Student: The target is a VapC family toxin of a type II toxin-antitoxin system from Verrucomicrobiota.

Target sequence: MALPIPMNYLLDSCALLWLTDNPRRLSEPARRAVSEPAAAVHVSAVSAWELGIKVARKKLRLPRPVSEWFAEVCRRYALSELPVTGTLAAKSTELPQLHSDPFDRLLVASALEFGLTVITPDSHLSKYPNLKTLW

Starting minibinder, 90 residues: EKIKKYRVELDEEEFKGLEDYLKDPSALGFPGTIRFVNYAKRNGIKFKLVEKDGKNYIEIEIPESKVKALKEFMKKLLGMDVSKLVEVKN

Predicted structure:
Amino acid sequence: MALPIPMNYLLDSCALLWLTDNPRRLSEPARRAVSEPAAAVHVSAVSAWELGIKVARKKLRLPRPVSEWFAEVCRRYALSELPVTGTLAAKSTELPQLHSDPFDRLLVASALEFGLTVITPDSHLSKYPNLKTLW
Amino acid sequence: EKIKKYRVELDEEEFKGLEDYLKDPSALGFPGTIRFVNYAKRNGIKFKLVEKDGKNYIEIEIPESKVKALKEFMKKLLGMDVSKLVEVKN
Repeated sequence: MALPIPMNYLLDSCALLWLTDNPRRLSEPARRAVSEPAAAVHVSAVSAWELGIKVARKKLRLPRPVSEWFAEVCRRYALSELPVTGTLAAKSTELPQLHSDPFDRLLVASALEFGLTVITPDSHLSKYPNLKTLW
Repeated sequence: EKIKKYRVELDEEEFKGLEDYLKDPSALGFPGTIRFVNYAKRNGIKFKLVEKDGKNYIEIEIPESKVKALKEFMKKLLGMDVSKLVEVKN
């Protein structure tokens, strides 16, 4: 009768969007991970920021304003939001220079800080030392 | 051993998504409801989807001895208010 040990995942922005809009685009391992009873699935505040920029530039449409959409998605999809602290932001600048994209670097820093496996279709993220990725 | 019956109310989208998932797991549905029913399956807890009085539910039959663990799962791993688990009295 022991509780399951949580599996700790972090969605990238693309995986978050597909989870909510078109889950058939998620890989089979990603779908299994988010459906696992023991899963603790996180989303970073970085993803709200990144998706909000795309909405502002008319590169993405959401059914409601991004702040309302993000809050609703976290609630309805049982996602735990990770904030971005100043310490975390600083740590992201200390990562190996494998990307220039600050959104990706913040996501990677978050995953490393909290020991999370990143659910991402982006194979370039797997190049970070000690970063676990799933797709 | 005493079996208890409970219901968890779902909105129309959650219910439809769960129906689709049960027919085809690639449809995925809403992960919170999916994780709930997958927990039930793995713990031998019977469940069914119920429409009653214009409302949609997951209905479960659970041995009394497993109720505490289910509530802990709902609270700690799903972040779900355990008050959503409503006992069905005979």

Tutor: All structures and binding effects here are computed predictions, so experiments might show something different.

Student: The first mutant changes E to Y at position 13, in the binder's first helix. Gain, loss or no change?

Tutor: The starting design, our parent, has no reliable placement on the target, so E13 has no contacts to name. The prediction is a loss. The mutant trades a negative charge for an aromatic ring and remains unplaced. E13 stays.

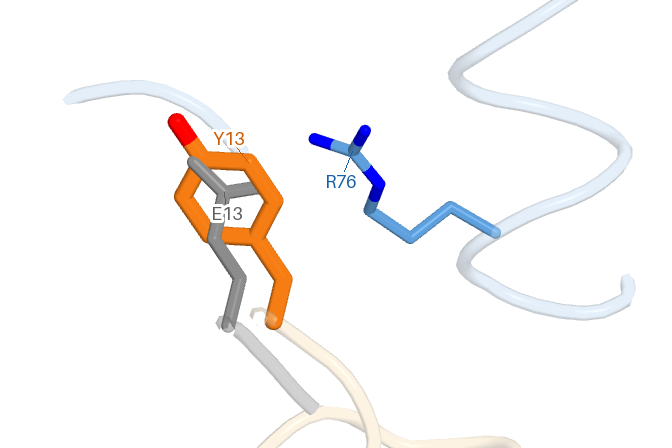
E to Y at position 13, with the old side chain in gray, the new one in orange and target R76 in blue. These views use one predicted model apiece and draw its polar contacts as dashes; a bond that most other predictions lack is treated as absent in the text.

Student: Is binding enhanced by L to G at position 28, a loop residue with no known partner?

Tutor: No, predicted binding is diminished, and the pose is still uncertain. Glycine removes a hydrophobic side chain and may loosen the loop.

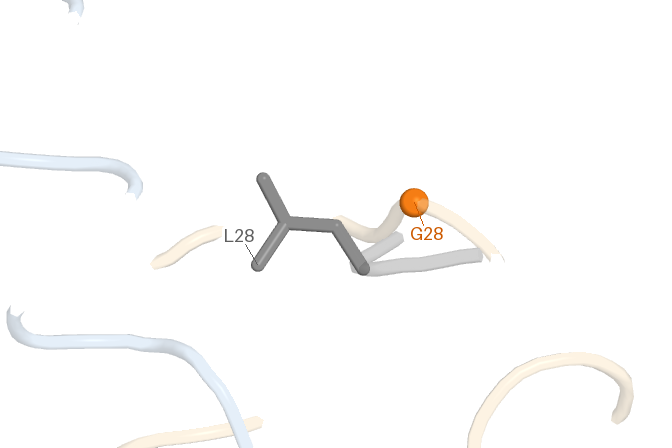
L to G at position 28, with the parent overlaid on the mutant's pose and no target residue close enough to draw.

Student: Y21, in the first helix, has no assignable contacts either. If built, would a mutant with Y to P at position 21 beat the parent?

Tutor: Probably not; it is predicted to fall short. No clear binding mode emerges. Proline lacks the backbone NH that helices use for hydrogen bonding, so it may disturb the binder's fold.

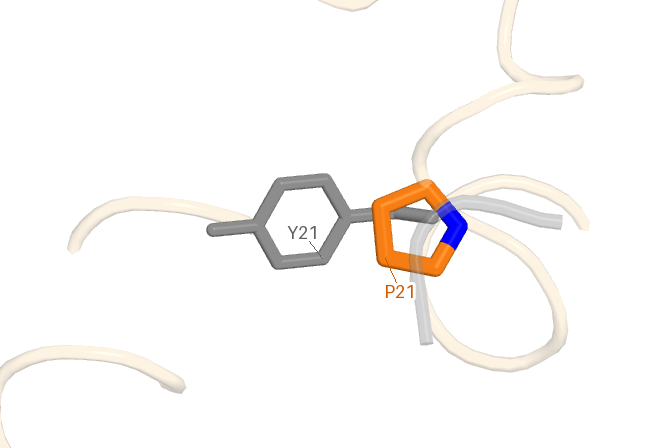
Y to P at position 21, with the parent superimposed on the mutant and no target residue within drawing range.

Student: Does S to R at position 65, in the third helix, strengthen binding?

Tutor: S65 has no established partner, and predicted binding gets weaker. The long, positive arginine brings no dependable contacts, leaving the cause open.

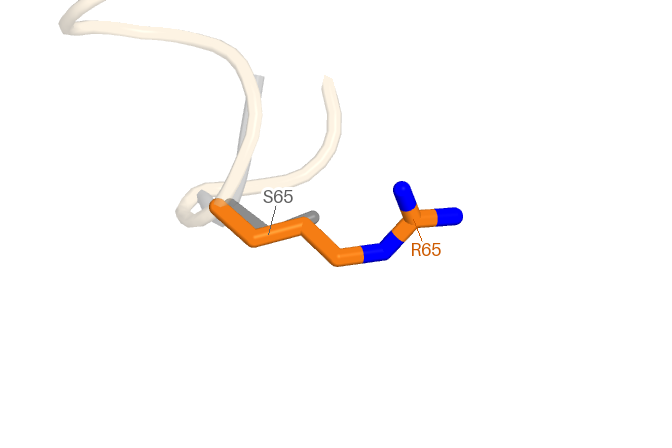
S to R at position 65, with the parent laid over the mutant's pose and no target residue near enough to show.

Student: Would you expect E to K at position 12, in the first helix, to destabilise the complex?

Tutor: What E12 touches is unknown, but no, stability likely stays the same. Reversing this charge leaves the docking unresolved, and the parent is kept.

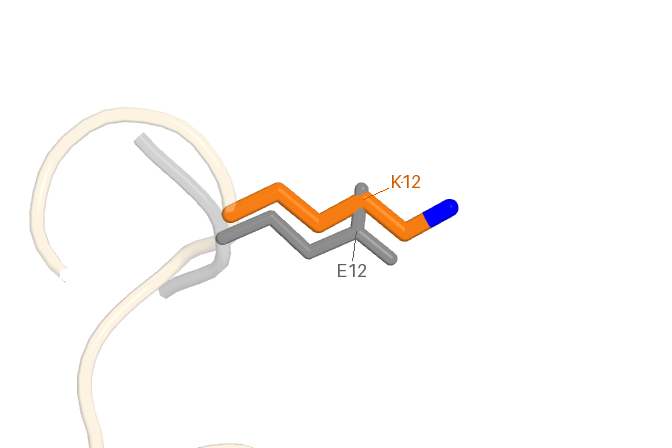
E to K at position 12, with no target residue close enough to draw.

Student: Next is L to I at position 77, in the third helix, again without known contacts. Gain, loss or no change?

Tutor: A predicted loss. Isoleucine branches closer to the backbone and generally suits helices less well than leucine. That may matter, though there is no trustworthy interface to check it against.

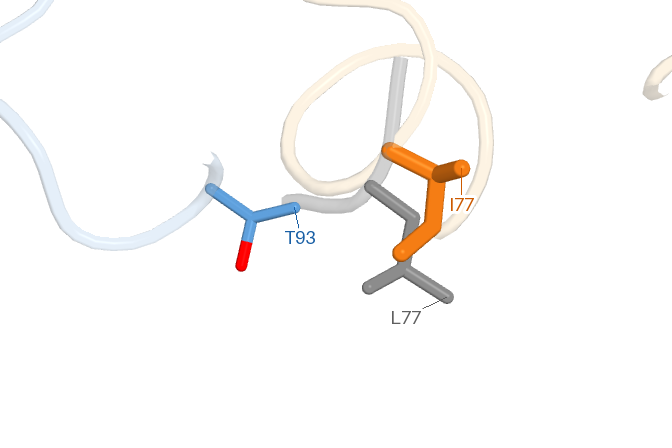
L to I at position 77 near target T93, with the parent overlaid on the mutant's pose.

Student: Is binding enhanced by combining F to L at position 30, in a loop, with L to V at position 77?

Tutor: Neither original residue has a definite partner. Binding is predicted to be diminished, with the placement still unsettled. Valine branches as isoleucine does, which fits a preference for leucine at 77, but losing the ring at 30 could also be responsible.

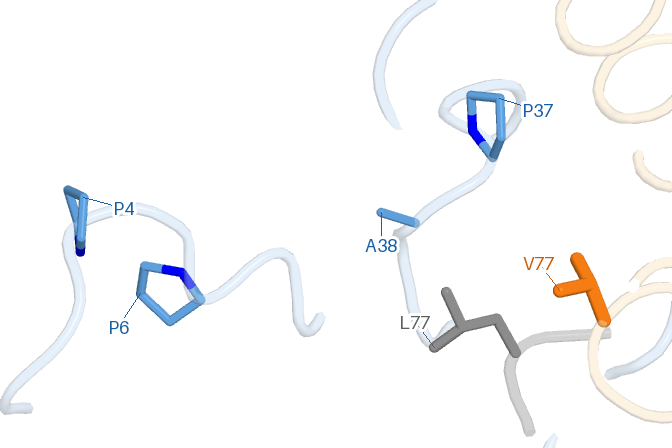
L to V at position 77, with target P4, P6, P37 and A38.

Student: Take R to Y at position 42, in the second helix, with E to Q at position 72, in the third. Their original contacts are unknown. Would this mutant beat the parent?

Tutor: Probably not; it is expected to fall short. Two charges disappear together, and without a credible pose neither substitution can be singled out.

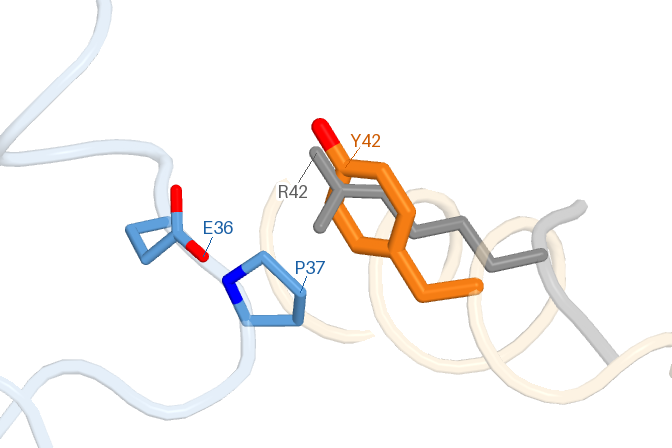
R to Y at position 42, with target E36 and P37.

Student: Does F to Y at position 30 strengthen binding?

Tutor: F30 cannot be located against the target in this parent, and predicted binding stays about the same. Keeping the ring and adding a hydroxyl seems tolerated but does not settle the pose. F30 remains.

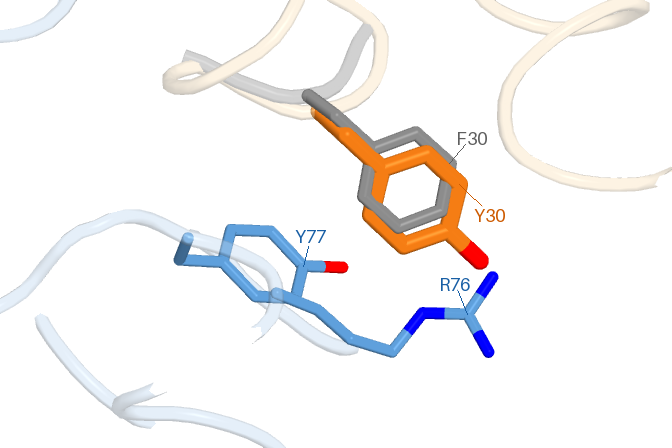
F to Y at position 30, with target R76 and Y77.

Student: Would you expect A to T at position 69 with K to F at position 76, both in the binder's third helix, to destabilise the complex?

Tutor: Neither starts with identifiable contacts, and yes, the complex is likely destabilised. The mutant's docking is too doubtful to tell whether the branched threonine or the new ring is responsible.

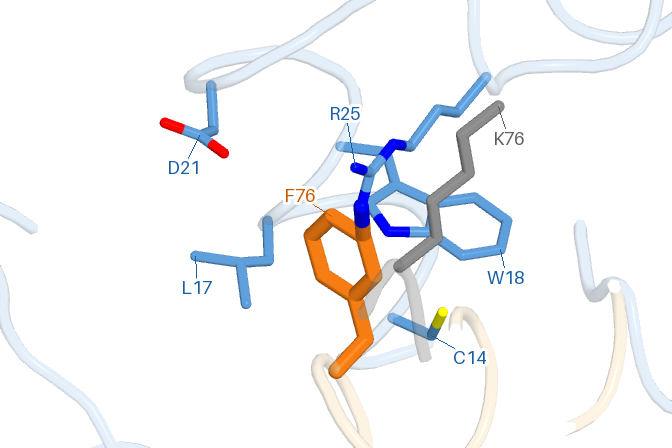
K to F at position 76, with target C14, L17, W18, D21 and R25 and the parent superimposed on the mutant's pose.

Student: Gain, loss or no change from S to R at position 26, a loop residue whose partners are undetermined?

Tutor: A computed loss, so the starting design remains the parent. A small polar side chain becomes long and positive, but no reliable contacts explain the cost.

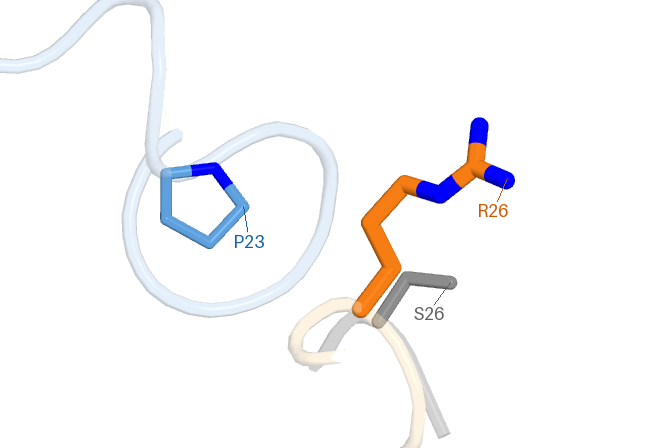
S to R at position 26 near target P23, with the parent laid over the mutant's pose.

Student: Is binding enhanced by K to F at position 66, in the third helix, where the lysine has no defined partner?

Tutor: Yes, predicted binding is greatly enhanced. The binder now adopts a well-defined pose, with F66 resting against target M1. Aromatic rings pair well with methionine's flexible, sulfur-containing side chain, so this may provide a hydrophobic anchor that the charged lysine could not. This mutant becomes the parent.

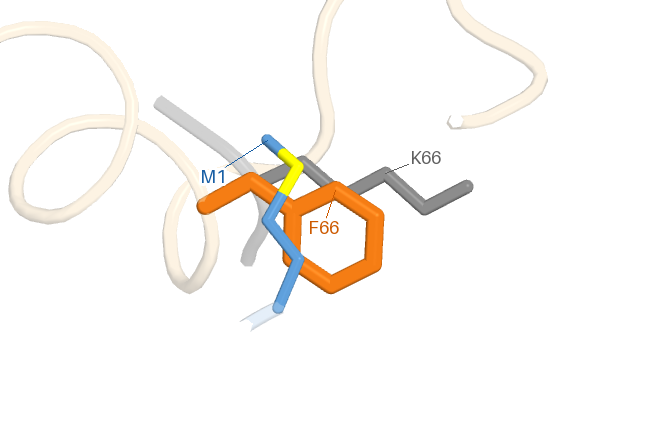
K to F at position 66, with target M1.

Student: In this parent, R42 forms a salt bridge with target E36 and lies against target P37. Would a mutant with R to Q at position 42 be expected to bind better?

Tutor: Most likely, yes. Q42 hydrogen-bonds to target E36 and keeps the P37 contact, while binder D24 gains a salt bridge with target R24. The shorter, neutral amide may fit this spot more comfortably while still offering the glutamate a partner. Q42 is carried forward with F66.

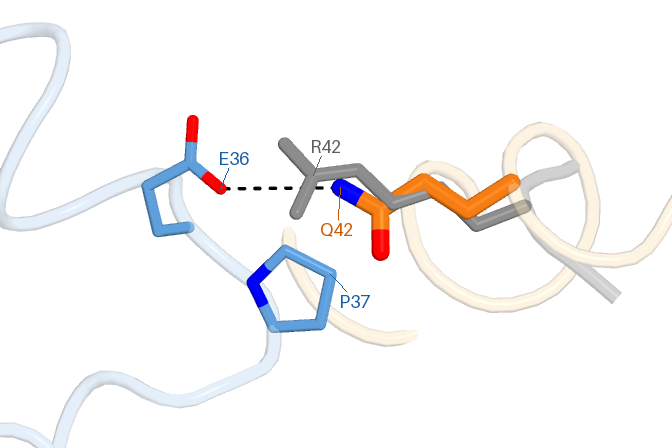
R to Q at position 42, with target E36 and P37.

Student: Now come P to I at position 31 and T to P at position 33, in the second helix. P31 touches target Y77, while T33 has no lasting target contact. Does the pair strengthen binding?

Tutor: No, predicted binding gets weaker. I31 meets target V34 and Y77 and makes a backbone-to-backbone hydrogen bond with target R76. Binder R35 also gains a hydrogen bond to the backbone of target E36. However, binder D11 loses its salt bridge with target R76, and binder L28 and F30 lose contact with target V34 and Y77, respectively. A proline further into the helix may distort it, but the two substitutions are not separated here. Neither is kept.

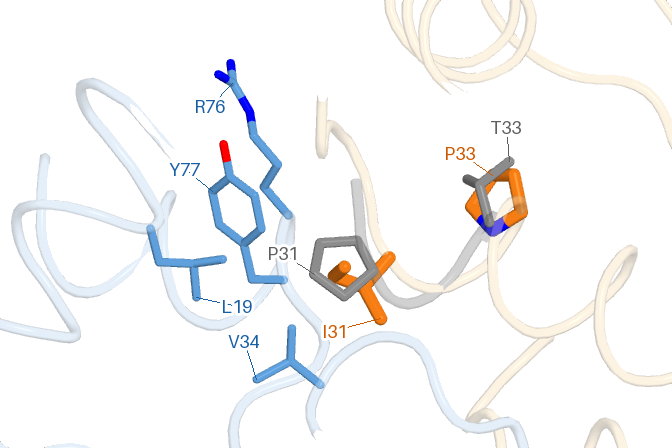
P to I at position 31 and T to P at position 33, with target L19, V34, R76 and Y77.

Student: Binder S26 hydrogen-bonds to target R24, and F66 sits against target M1. Would you expect S to D at position 26 with F to W at position 66 to destabilise the complex?

Tutor: No, stability likely stays the same. D26 lies against target R31 and forms a salt bridge with it, replacing the bond to R24. W66 still covers target M1. Binder Y39 adds a hydrogen bond to the backbone of target A2, and binder F73 reaches target L3. These could be even trades, or one substitution could offset the other. The parent is unchanged.

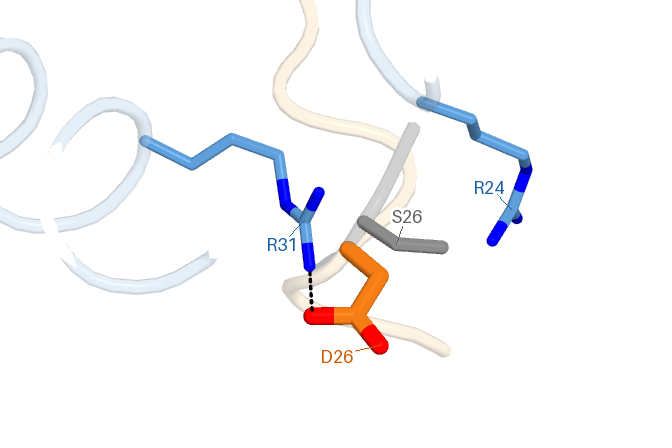
S to D at position 26, with target R24 and R31.

Student: Binder R35, in the second helix, hydrogen-bonds to the backbones of target V34 and A39 and runs along target S35, E36, P37 and A39. Gain, loss or no change from R to K at position 35?

Tutor: A predicted loss. K35 keeps the bond to target A39 and still touches S35, P37 and A39, but gives up the V34 bond and the E36 contact. Since the charge is unchanged, arginine's advantage is probably its broad guanidinium group, which can reach several backbone carbonyls at once. R35 stays.

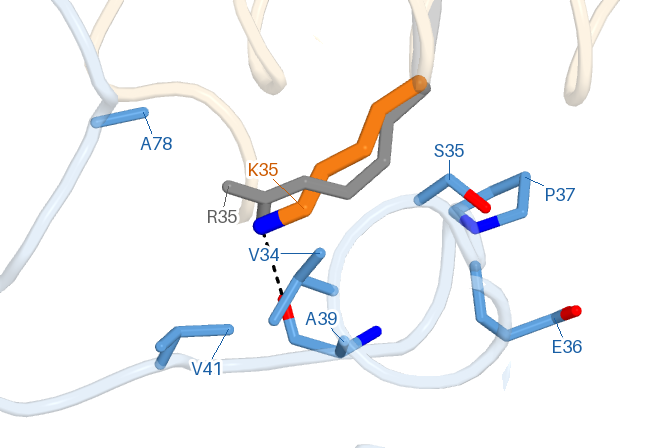
R to K at position 35, with target residues including V34, S35, E36, P37 and A39.

Student: Is binding enhanced by A to I at position 27, a loop residue that only grazes target P23 and R24?

Tutor: No, predicted binding is essentially unaltered, and A27 stays. I27 finds no persistent partner, so its bulk seems unused. The salt bridge between binder D24 and target R24 also disappears, which cautions against crediting that bridge alone for the gain with Q42.

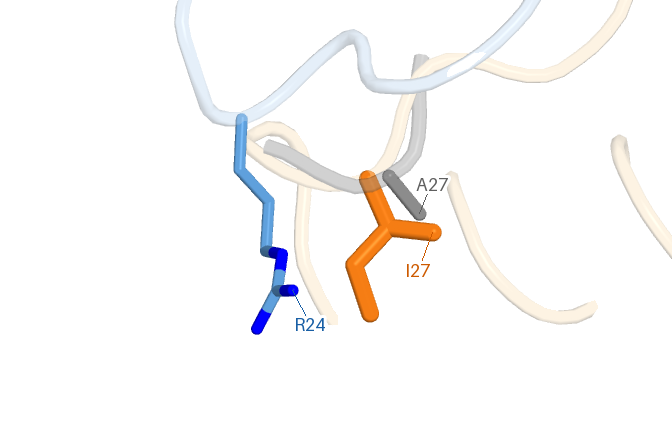
A to I at position 27, with target R24.

Student: Consider P to L at position 31 with F to Y at position 73. P31 contacts target Y77, and F73, in the third helix, contacts target P4 and P37. If built, would this mutant be expected to beat the parent?

Tutor: Most likely, yes, and both substitutions are kept. L31 nestles against target L19, V34 and Y77, a hydrophobic patch suited to leucine. Y73 retains target P4 and P37, adds L3, and hydrogen-bonds to the P37 backbone, plausibly through its new hydroxyl. Either substitution or both may supply the gain. Binder D11, L28 and F30 lose the same contacts as in the mutant carrying I31 and P33, so those losses alone do not explain that earlier decline.

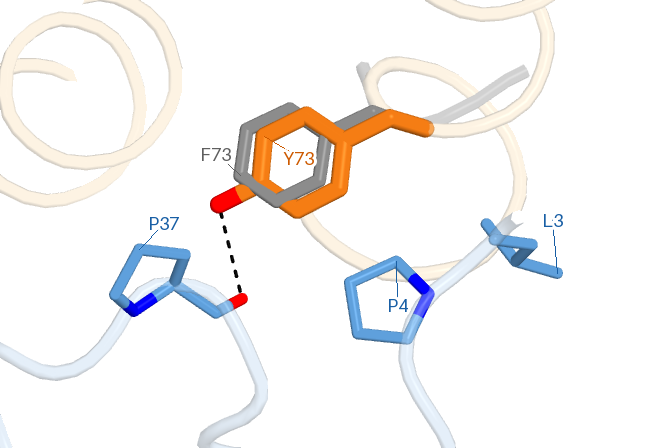
F to Y at position 73, with target L3, P4 and P37.

Student: Which design is best overall?

Tutor: That last mutant, which is predicted to bind far better than the start and has a well-defined interface. It carries P to L at position 31, R to Q at position 42, K to F at position 66 and F to Y at position 73.

Final sequence: EKIKKYRVELDEEEFKGLEDYLKDPSALGFLGTIRFVNYAKQNGIKFKLVEKDGKNYIEIEIPESFVKALKEYMKKLLGMDVSKLVEVKN

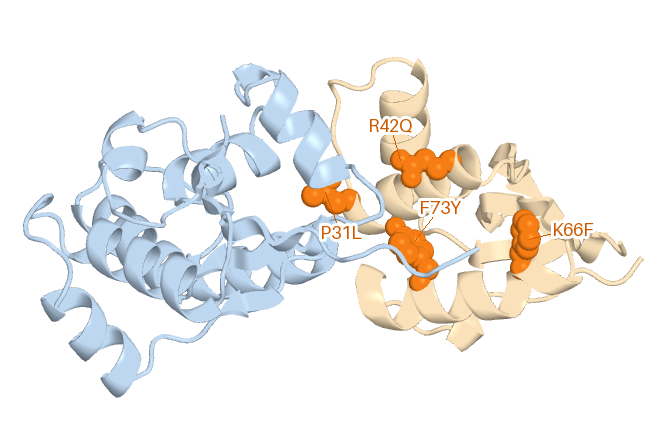
The whole final complex, with the target in pale blue, the binder in pale orange and side chains that differ from the start as orange spheres.

Student: What does this target want from a binder?

Tutor: The predictions favor hydrophobic cover for the target's N-terminal stretch. The clearest evidence is for an aromatic ring at binder position 66 against target M1, which binder Y39, N43, I45 and A69 also surround. Binder Y73, K76 and L77 together extend that cover over target L3, P4 and P6.

Along target V34 to A39, they favor side chains that both pack and hydrogen-bond: arginine at binder position 35 for the backbone, and glutamine at 42 for target E36. Tyrosine at 73, bonding to target P37, is favored jointly with leucine at 31 on the patch of target L19, V34 and Y77. Binder E13 pairs with target R76, and binder D24 and S26 with target R24, although adding or losing a salt bridge does not reliably shift predicted binding.

The predictions argue against lysine at binder position 35 and against pairing isoleucine at 31 with proline at 33. More tentatively, because the poses are uncertain, they disfavor tyrosine at 13, proline at 21, glycine at 28, arginine at 26 or 65, and a side chain branched near the backbone at 77.